Substitutions in a nanobody against a BrnT family toxin

The target was a BrnT family toxin from Alphaproteobacteria, possibly a single domain of the full protein.

Target sequence: MKIAFDPAKDASNIAKHGLSLGGFHGFDTDVVAIVDDRFDYGETRFQARGRINGIGYCVIYVETDEGVRVISVRRAHDKEMRRYE

Starting nanobody: QVQLQESGGGLVQAGGSLRLSCAASGRTSRIYAIGWFRQAPGKEREFVAAIRLIDGRTKYVDSVKGRFTISRDNSKNTVYLEMNSLKPEDTAVYYCGANTQLLSFSMEPSRIDYWGQGTQVTVSS

Predicted complex (target, then binder):
């Protein structure tokens, strides 16, 4: 399985959230993934939430033939996480 | 679509060592993580160790920490379990399992999509 990202999206994510997309390798927990239909992106994007070392994260991604392409990564507060856990 | 074959089981004295191999074939590019599980007679299959293939991060059940080491070869199609300081309590059928779920390093048996046939490990006192 491969996890890819666009360098321009990585730079934007660092500026916006202080997190590199290249540092995301998956969650420690089971995840809940839903289609991200907030916009017409011209592709199917998913929202996934899970924990890494006990800290909640929300990840936007696209499925690819060999894995995923990560669009954004942000921390998710415990209140948000409890809605999905 | 994914096939797993365990090897390396056998009979060993307490305090001895064994090395198990799990060879993966088929659509191996879909594999996120490979783990080792074991099942003793009359018990549920339990997690032992796992390796996440993208970065090599590992997990172990507490009872094997410091004694067992999971690793992979450069091809990432074969995963090993080095078992040292074996105890009679380690006696079980050992299975490798492949998790193909996207982005979840949860190694619960219900999350394993593919299983090998198992290899017997017997540790005599």
């Amino acid at each position: 399985m491969k996890i890819a990202f666009d360098p321009a999206k990585d730079a934007s994510n660092i500026a916006k959230h202080g997190l590199s997309l290249g540092g995301f390798h998956g969650f420690d927990t089971d995840v809940v993934a839903i289609v991200d239909d907030r916009f017409d992106y011209g592709e199917t994007r998913f929202q996934a939430r899970g924990r890494i070392n006990g800290i909640g994260y929300c990840v936007i991604y696209v499925e690819t033939d060999e894995g995923v392409r990560v669009i954004s990564v942000r921390r998710a507060h415990d209140k948000e996480m409890r809605r999905y856990e | 679509q994914v096939q797993l074959q365990e090897s390396g089981g056998g009979l060993v004295q307490a305090g001895g060592s064994l090395r198990l191999s799990c060879a993966a074939s088929g659509r191996t590019s879909r594999i996120y993580a490979i783990g080792w599980f074991r099942q003793a007679p009359g018990k549920e299959r339990e997690f032992v160790a796992a390796i996440r293939l993208i970065d090599g991060r590992t997990k172990y059940v507490d009872s094997v920490k410091g004694r067992f080491t999971i690793s992979r070869d450069n091809s990432k199609n074969t995963v090993y379990l080095e078992m040292n300081s074996l105890k009679p309590e380690d006696t079980a059928v050992y299975y490798c399992g492949a998790n193909t779920q996207l982005l979840s390093f949860s190694m619960e048996p219900s999350r394993i999509d593919y299983w090998g046939q198992g290899t017997q490990v017997t540790v005599s006192s």

The site comprised the target's N-terminal Met1, a loop from Phe24 to Val31, and strand residues including Ile3, Tyr61 and Val68. Numbering runs sequentially along each chain, without an antibody scheme. All structures and effects on binding were computed from predicted models, not measured. Each mutant was built on and compared with the template, the best nanobody so far.

The first mutant combined Y32E, L103F and S104G. In the binder, CDR1 Tyr32 had contacted target Met1 and the His25 backbone, CDR3 Leu103 had nestled among target Ile3, Phe24, Gly26, Tyr61 and Val68, and Ser104 had hydrogen-bonded to the target's Thr29 backbone. The combination was predicted to reduce affinity sharply. Both hydrogen bonds disappeared, and Phe103 stayed in the hydrophobic pocket but left target Ile3. Lost bonds and an altered fit may both have contributed.

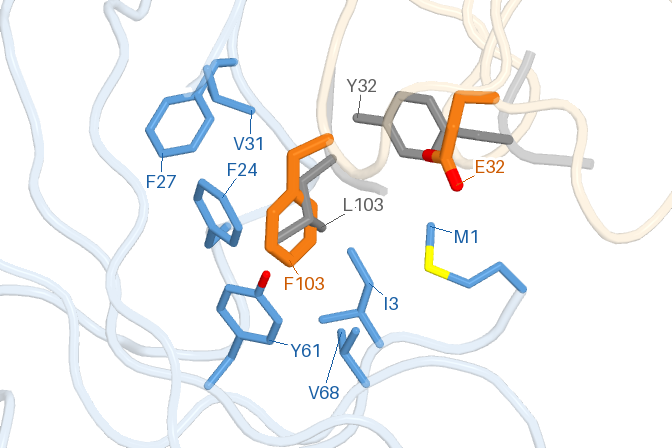
L103F and Y32E near target Met1, Ile3, Phe24 and Tyr61, with old side chains gray, new ones orange and target residues blue. Here and below, any dashes link polar atoms that lie close in one sampled model; some don't hold up in repeat predictions, and the text doesn't count them.

D55L and S106N replaced CDR2 Asp55, which lay against target His25, and CDR3 Ser106, which hydrogen-bonded to target Asp30. Carrying both, the binder formed a far weaker predicted interaction than the template. The complex could not be modelled reliably, leaving the cause unknown.

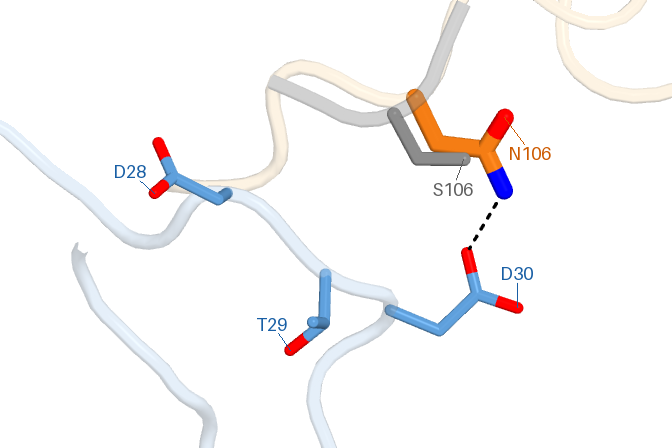
S106N beside target Asp28, Thr29 and Asp30.

R30D reversed the charge of a CDR1 residue that only grazed target Met1 and Asp65. The substitution helped predicted binding, and this mutant became the template. The new aspartate still just brushed Met1, while binder Arg52 gained a hydrogen bond to the target's Gly26 backbone and binder Ile31 lost one to Met1. The benefit may have been indirect, since the residue's own contacts did not explain it.

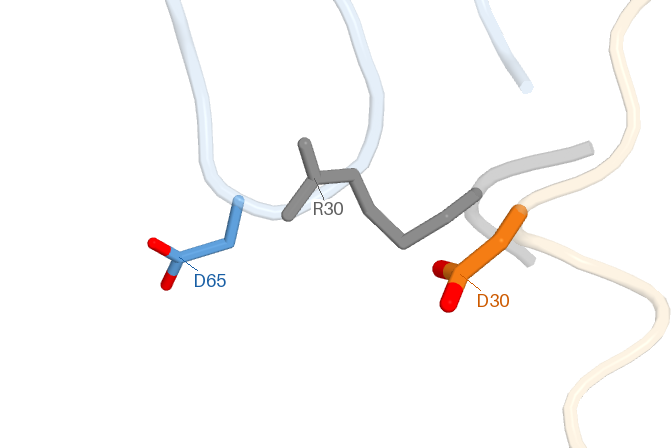
R30D near target Asp65.

S104F and R111F put aromatic rings in place of two polar CDR3 residues: Ser104, bonded to the target's Thr29 backbone, and Arg111, salt-bridged to target Asp30. Relative to the template, predicted binding deteriorated greatly. No dependable structure emerged, but phenylalanine can form neither side-chain bond and probably suited this acidic stretch poorly.

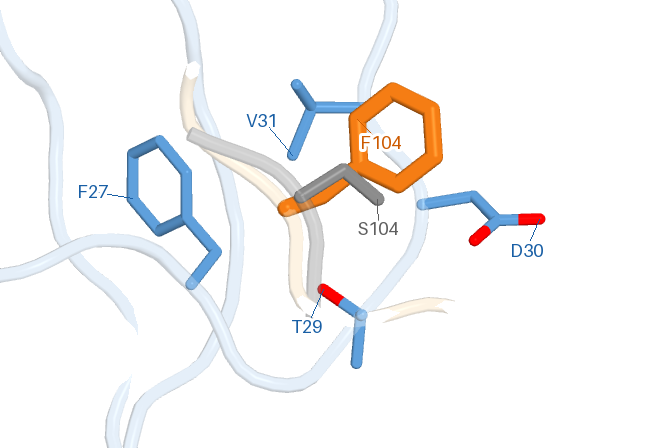
S104F beside target Phe27, Thr29, Asp30 and Val31.

R52A and L103V shortened CDR2 Arg52, which contacted target His25 and Gly26, and the pocket-filling Leu103. Together they were strongly affinity-reducing in the prediction. The binder's placement was uncertain; plausibly, alanine gave up a hydrogen bond while valine reached less deeply into the pocket.

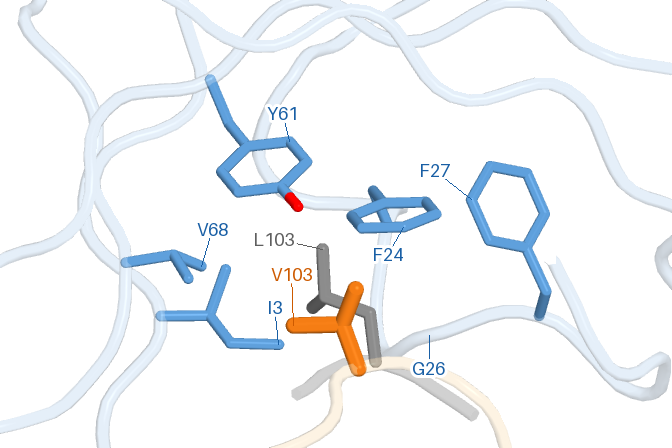
L103V among target Ile3, Phe24, Phe27, Tyr61 and Val68.

D55P and S106L revisited the binder's contacts with target His25 and Asp30, respectively. The modelled interaction was much weaker than the template's. Pro55 still touched His25, but Leu106 lay against target Thr29 and Asp30 without the serine's hydrogen bond, and binder Arg52 and Lys59 lost bonds to the target backbone. Nonpolar contact apparently did not make up for these losses.

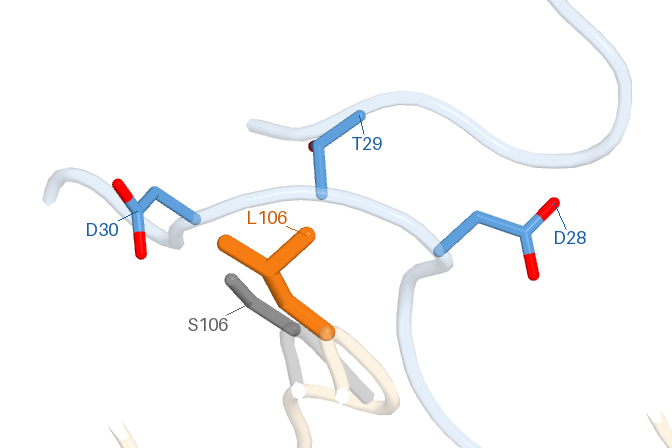
S106L beside target Asp28, Thr29 and Asp30.

Y32F and I34M altered CDR1, where Tyr32 touched target Met1 and bonded to the His25 backbone, and Ile34 had no stable target contact. The pair helped computed binding and was carried forward. Phe32 kept the Met1 contact without the hydrogen bond, Met34 stayed off the interface, and binder Leu103 added contact with target Phe27. The tyrosine hydroxyl thus seemed dispensable, although either substitution could have supplied the gain.

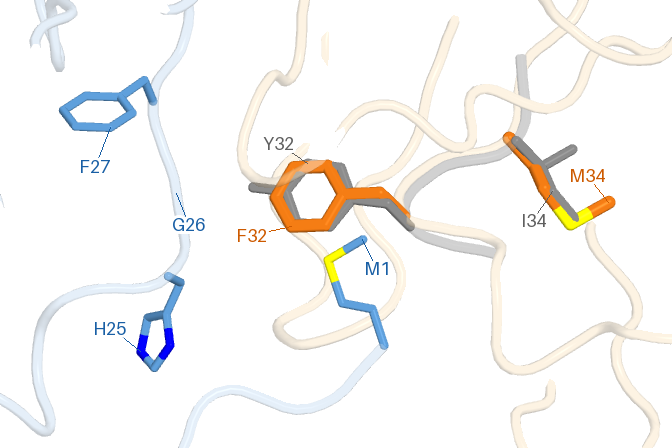
Y32F and I34M, with target Met1, His25, Gly26 and Phe27.

L53D, I54T and L102P came next. In CDR2, Leu53 had no lasting contact and Ile54 touched target Ile3; in CDR3, Leu102 covered target Met1, Tyr61, Glu63 and Val68. Predicted binding improved, and all three entered the template. Asp53 hydrogen-bonded to the target's Met1 backbone, Thr54 kept Ile3 and bonded to the His25 backbone, and Pro102 retained Met1 and Tyr61. Binder Arg52 also gained a bond to the target's Phe27 backbone and a salt bridge with Asp28. This richer CDR2 network may have outweighed hydrogen bonds lost at binder positions 104 to 106.

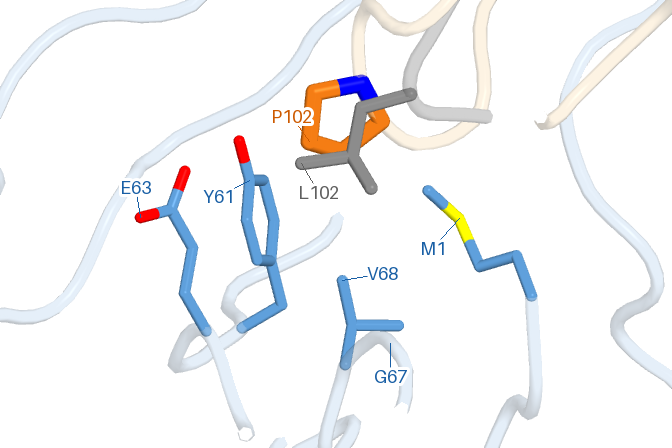
L102P among target Met1, Tyr61, Glu63 and Val68.

F32W, L103E and S106Q changed the binder's ring against target Met1 and Gly26, its pocket leucine, and its serine against target Asp30. The set was computed to lower affinity greatly. No trustworthy arrangement was found. Burying a carboxylate among hydrophobic residues is usually costly, but the two larger side chains could also have interfered.

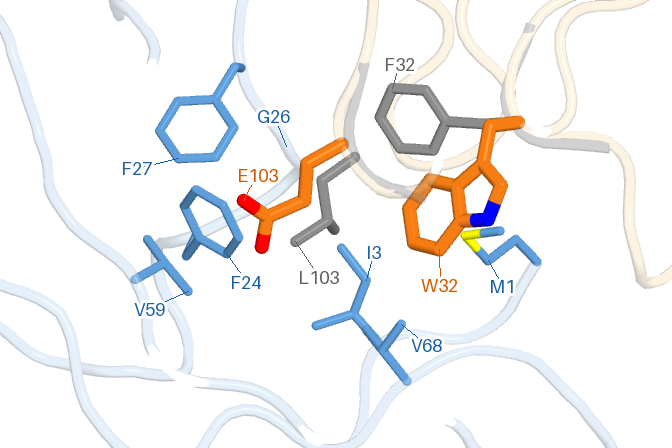
L103E and F32W, overlaid on the template's pose, near target Met1, Ile3, Phe24 and Phe27.

L103Y and R111Q replaced the pocket leucine and the arginine paired with target Asp30. With these, the binder's predicted interaction was weaker than the template's. Tyr103 reached target Val59 and Val68 but left Ile3, Gln111 touched Asp30 without a salt bridge, and binder Arg52 lost its bonds to the target backbone. The pocket seemed able to admit a ring, perhaps at the cost of shifting neighboring contacts.

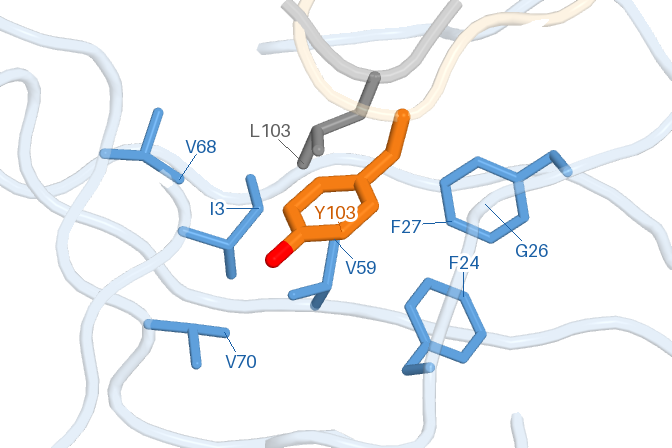
L103Y among target Ile3, Phe24, Phe27, Val59 and Val68.

R57L removed a CDR2 arginine that formed a salt bridge with target Asp28 and a hydrogen bond with target Asn53. It neither helped nor hurt predicted binding appreciably, and the template was kept. Leu57 only skimmed Asp28, and binder Arg52 lost its bridge to that residue too. These charge pairs evidently added little, perhaps because they were exposed to water.

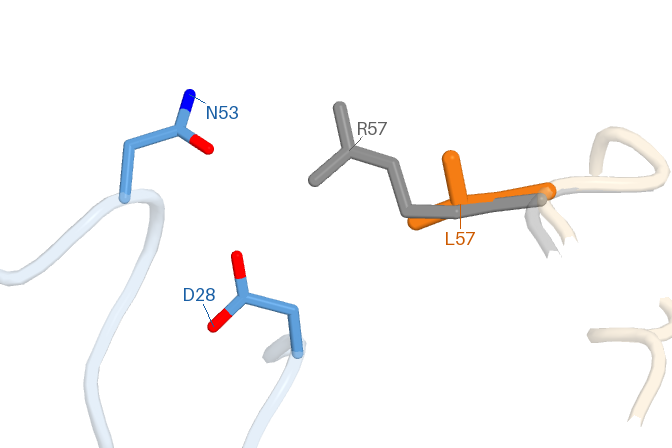
R57L near target Asp28 and Asn53.

R27K, S29G and F105N spanned two loops. CDR1 Arg27 and Ser29 had lightly touched the target around Asp65, while CDR3 Phe105 rested on target Asp28 and shared a backbone hydrogen bond with Thr29. Modelled binding deteriorated severely. Lys27 and Gly29 made little or no contact, and Asn105 bonded instead to the target backbone at His25 and Phe27. Binder Leu103 lost target Gly26 and Ser104 lost its bond to target Asp30, suggesting that CDR3 had settled less favorably.

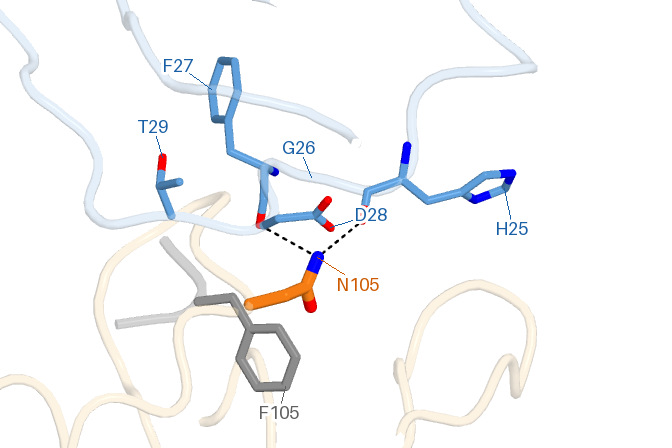
F105N beside the target loop from His25 to Thr29.

T54F and P102G exchanged the threonine contacting target Ile3 and His25 and the proline lying on target Met1 and Tyr61. This was a strongly affinity-reducing pair in the model. Phe54 touched His25 without a hydrogen bond, Gly102 hardly reached Met1, and binder Arg52 lost its bonds to the target backbone. Reduced packing and a more flexible CDR3 were possible causes.

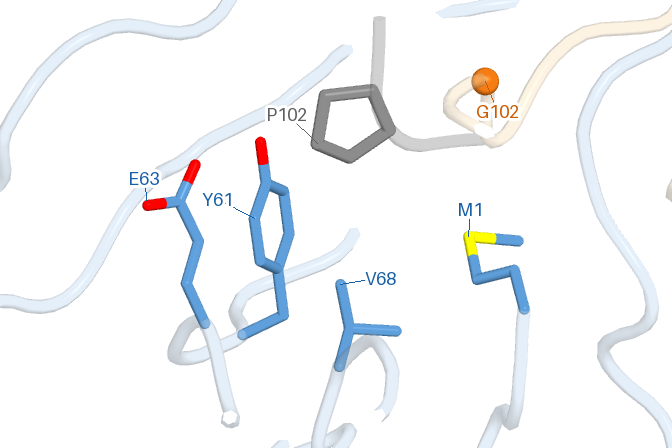
P102G near target Met1, Tyr61, Glu63 and Val68.

S29R and S106M lengthened two binder serines, the first in marginal contact with target Met1, Asp65 and Glu66, the second against target Asp30. The expected interaction was far weaker than the template's. Arg29 bonded to the target backbone at Met1 and Asp65, and Met106 added target Thr29, but binder Gln101 and Phe105 lost bonds to the target's Val31 and Thr29. Extra bulk may have displaced CDR3 from that loop.

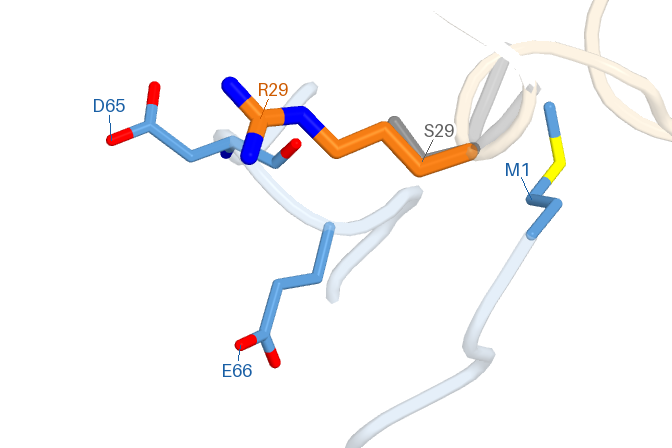
S29R near target Met1, Asp65 and Glu66.

I31R and R52Y replaced CDR1 Ile31, whose backbone bonded to target Met1, and Arg52, which engaged target Gly26, Phe27 and Asp28. They hurt predicted binding badly. Both new residues made only glancing contact, and binder Asp53 lost its bond to Met1. Tyrosine probably could not reproduce the several hydrogen bonds donated by arginine, though Arg31 may have shared the blame.

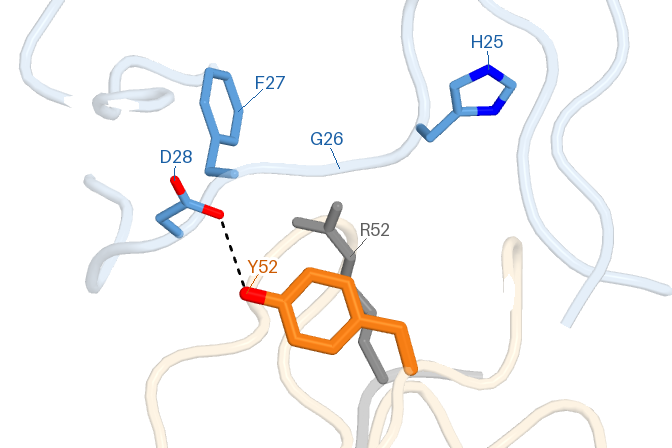
R52Y beside target His25, Gly26, Phe27 and Asp28.

R57K and L103R altered the binder's link to target Asp28 and Asn53 and its pocket leucine. Computed binding fell far below the template's. Lys57 preserved both bonds, whereas Arg103 abandoned target Ile3, Phe24, Gly26 and Phe27 for Val31 and Ala33, keeping only Tyr61. Since position 57 had tolerated even leucine, the vacated pocket was the likelier cause.

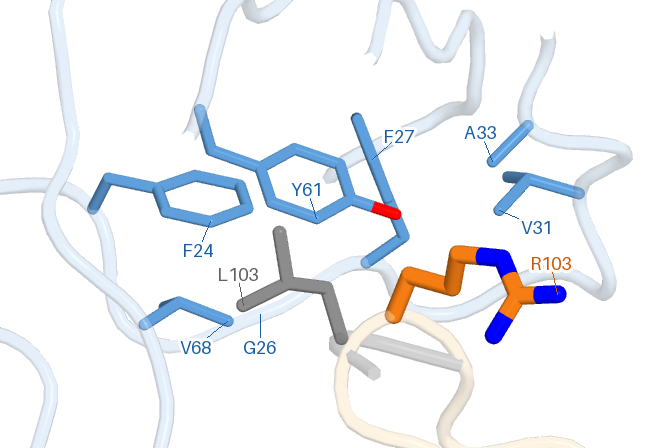
L103R with target Phe24, Phe27, Val31, Ala33 and Tyr61.

R52G and F105W changed the arginine bonded to target Gly26, Phe27 and Asp28 and the phenylalanine lying along target Asp28 and Thr29. The mutant was predicted to lose a great deal of affinity. Trp105 hydrogen-bonded to target Phe27 and Asp28, but Gly52 had no persistent contact, and binder Thr54, Arg57 and Lys59 each lost an interaction. CDR2 appeared to have loosened without its central arginine.

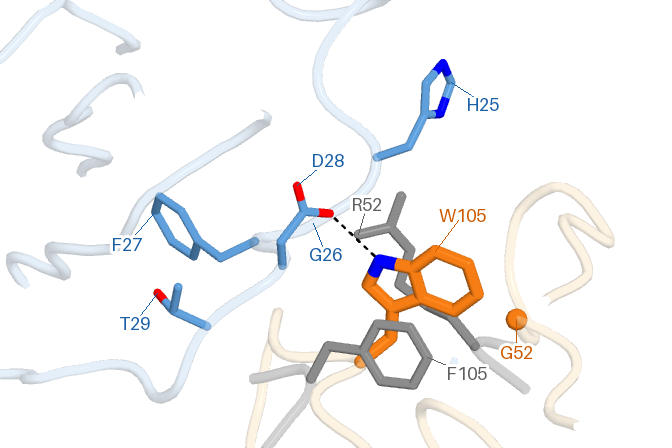
F105W and R52G beside the target loop from His25 to Thr29.

T54A and S104P removed two binder hydroxyls: Thr54 had bonded to the target's His25 backbone, and Ser104 had bonded to target Asp30 while touching Val31. The computed interaction was much weaker than the template's. The model gave no reliable complex, but neither new side chain can hydrogen-bond, and proline may also have distorted CDR3.

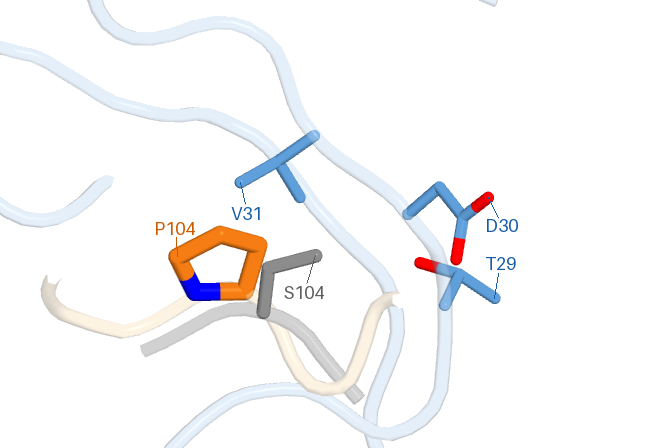
S104P beside target Thr29, Asp30 and Val31.

The best design carried R30D, Y32F, I34M, L53D, I54T and L102P. Its interface was modelled with confidence, and it was predicted to bind far better than the starting nanobody.

Final nanobody: QVQLQESGGGLVQAGGSLRLSCAASGRTSDIFAMGWFRQAPGKEREFVAAIRDTDGRTKYVDSVKGRFTISRDNSKNTVYLEMNSLKPEDTAVYYCGANTQPLSFSMEPSRIDYWGQGTQVTVSS

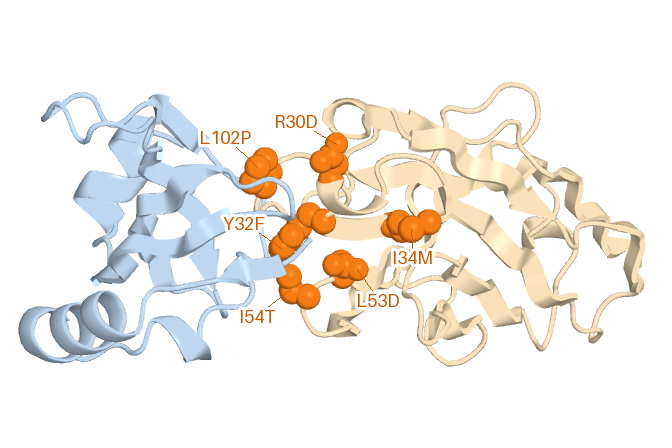
The final complex, with the target pale blue, the binder pale orange and side chains that differ from the start as orange spheres.

For this target, the predictions favored a leucine at binder position 103, filling the pocket of target Ile3, Phe24, Gly26, Phe27 and Tyr61, with Phe32 and Pro102 covering target Met1. They also favored hydrogen bonds to exposed target backbone, from binder Arg52 to Gly26 and Phe27, Asp53 to Met1, and Thr54 to His25. Near target Asp30, they preferred small serines at binder positions 104 and 106, along with Phe105 and Arg111. At the periphery, aspartate outperformed arginine at binder position 30, and the charge at 57 was optional.

The predictions disfavored mutants with a charged, shorter or aromatic residue at binder position 103, without Arg52, or with either CDR3 serine replaced. Because those substitutions always came with others, the evidence for each position was suggestive rather than conclusive.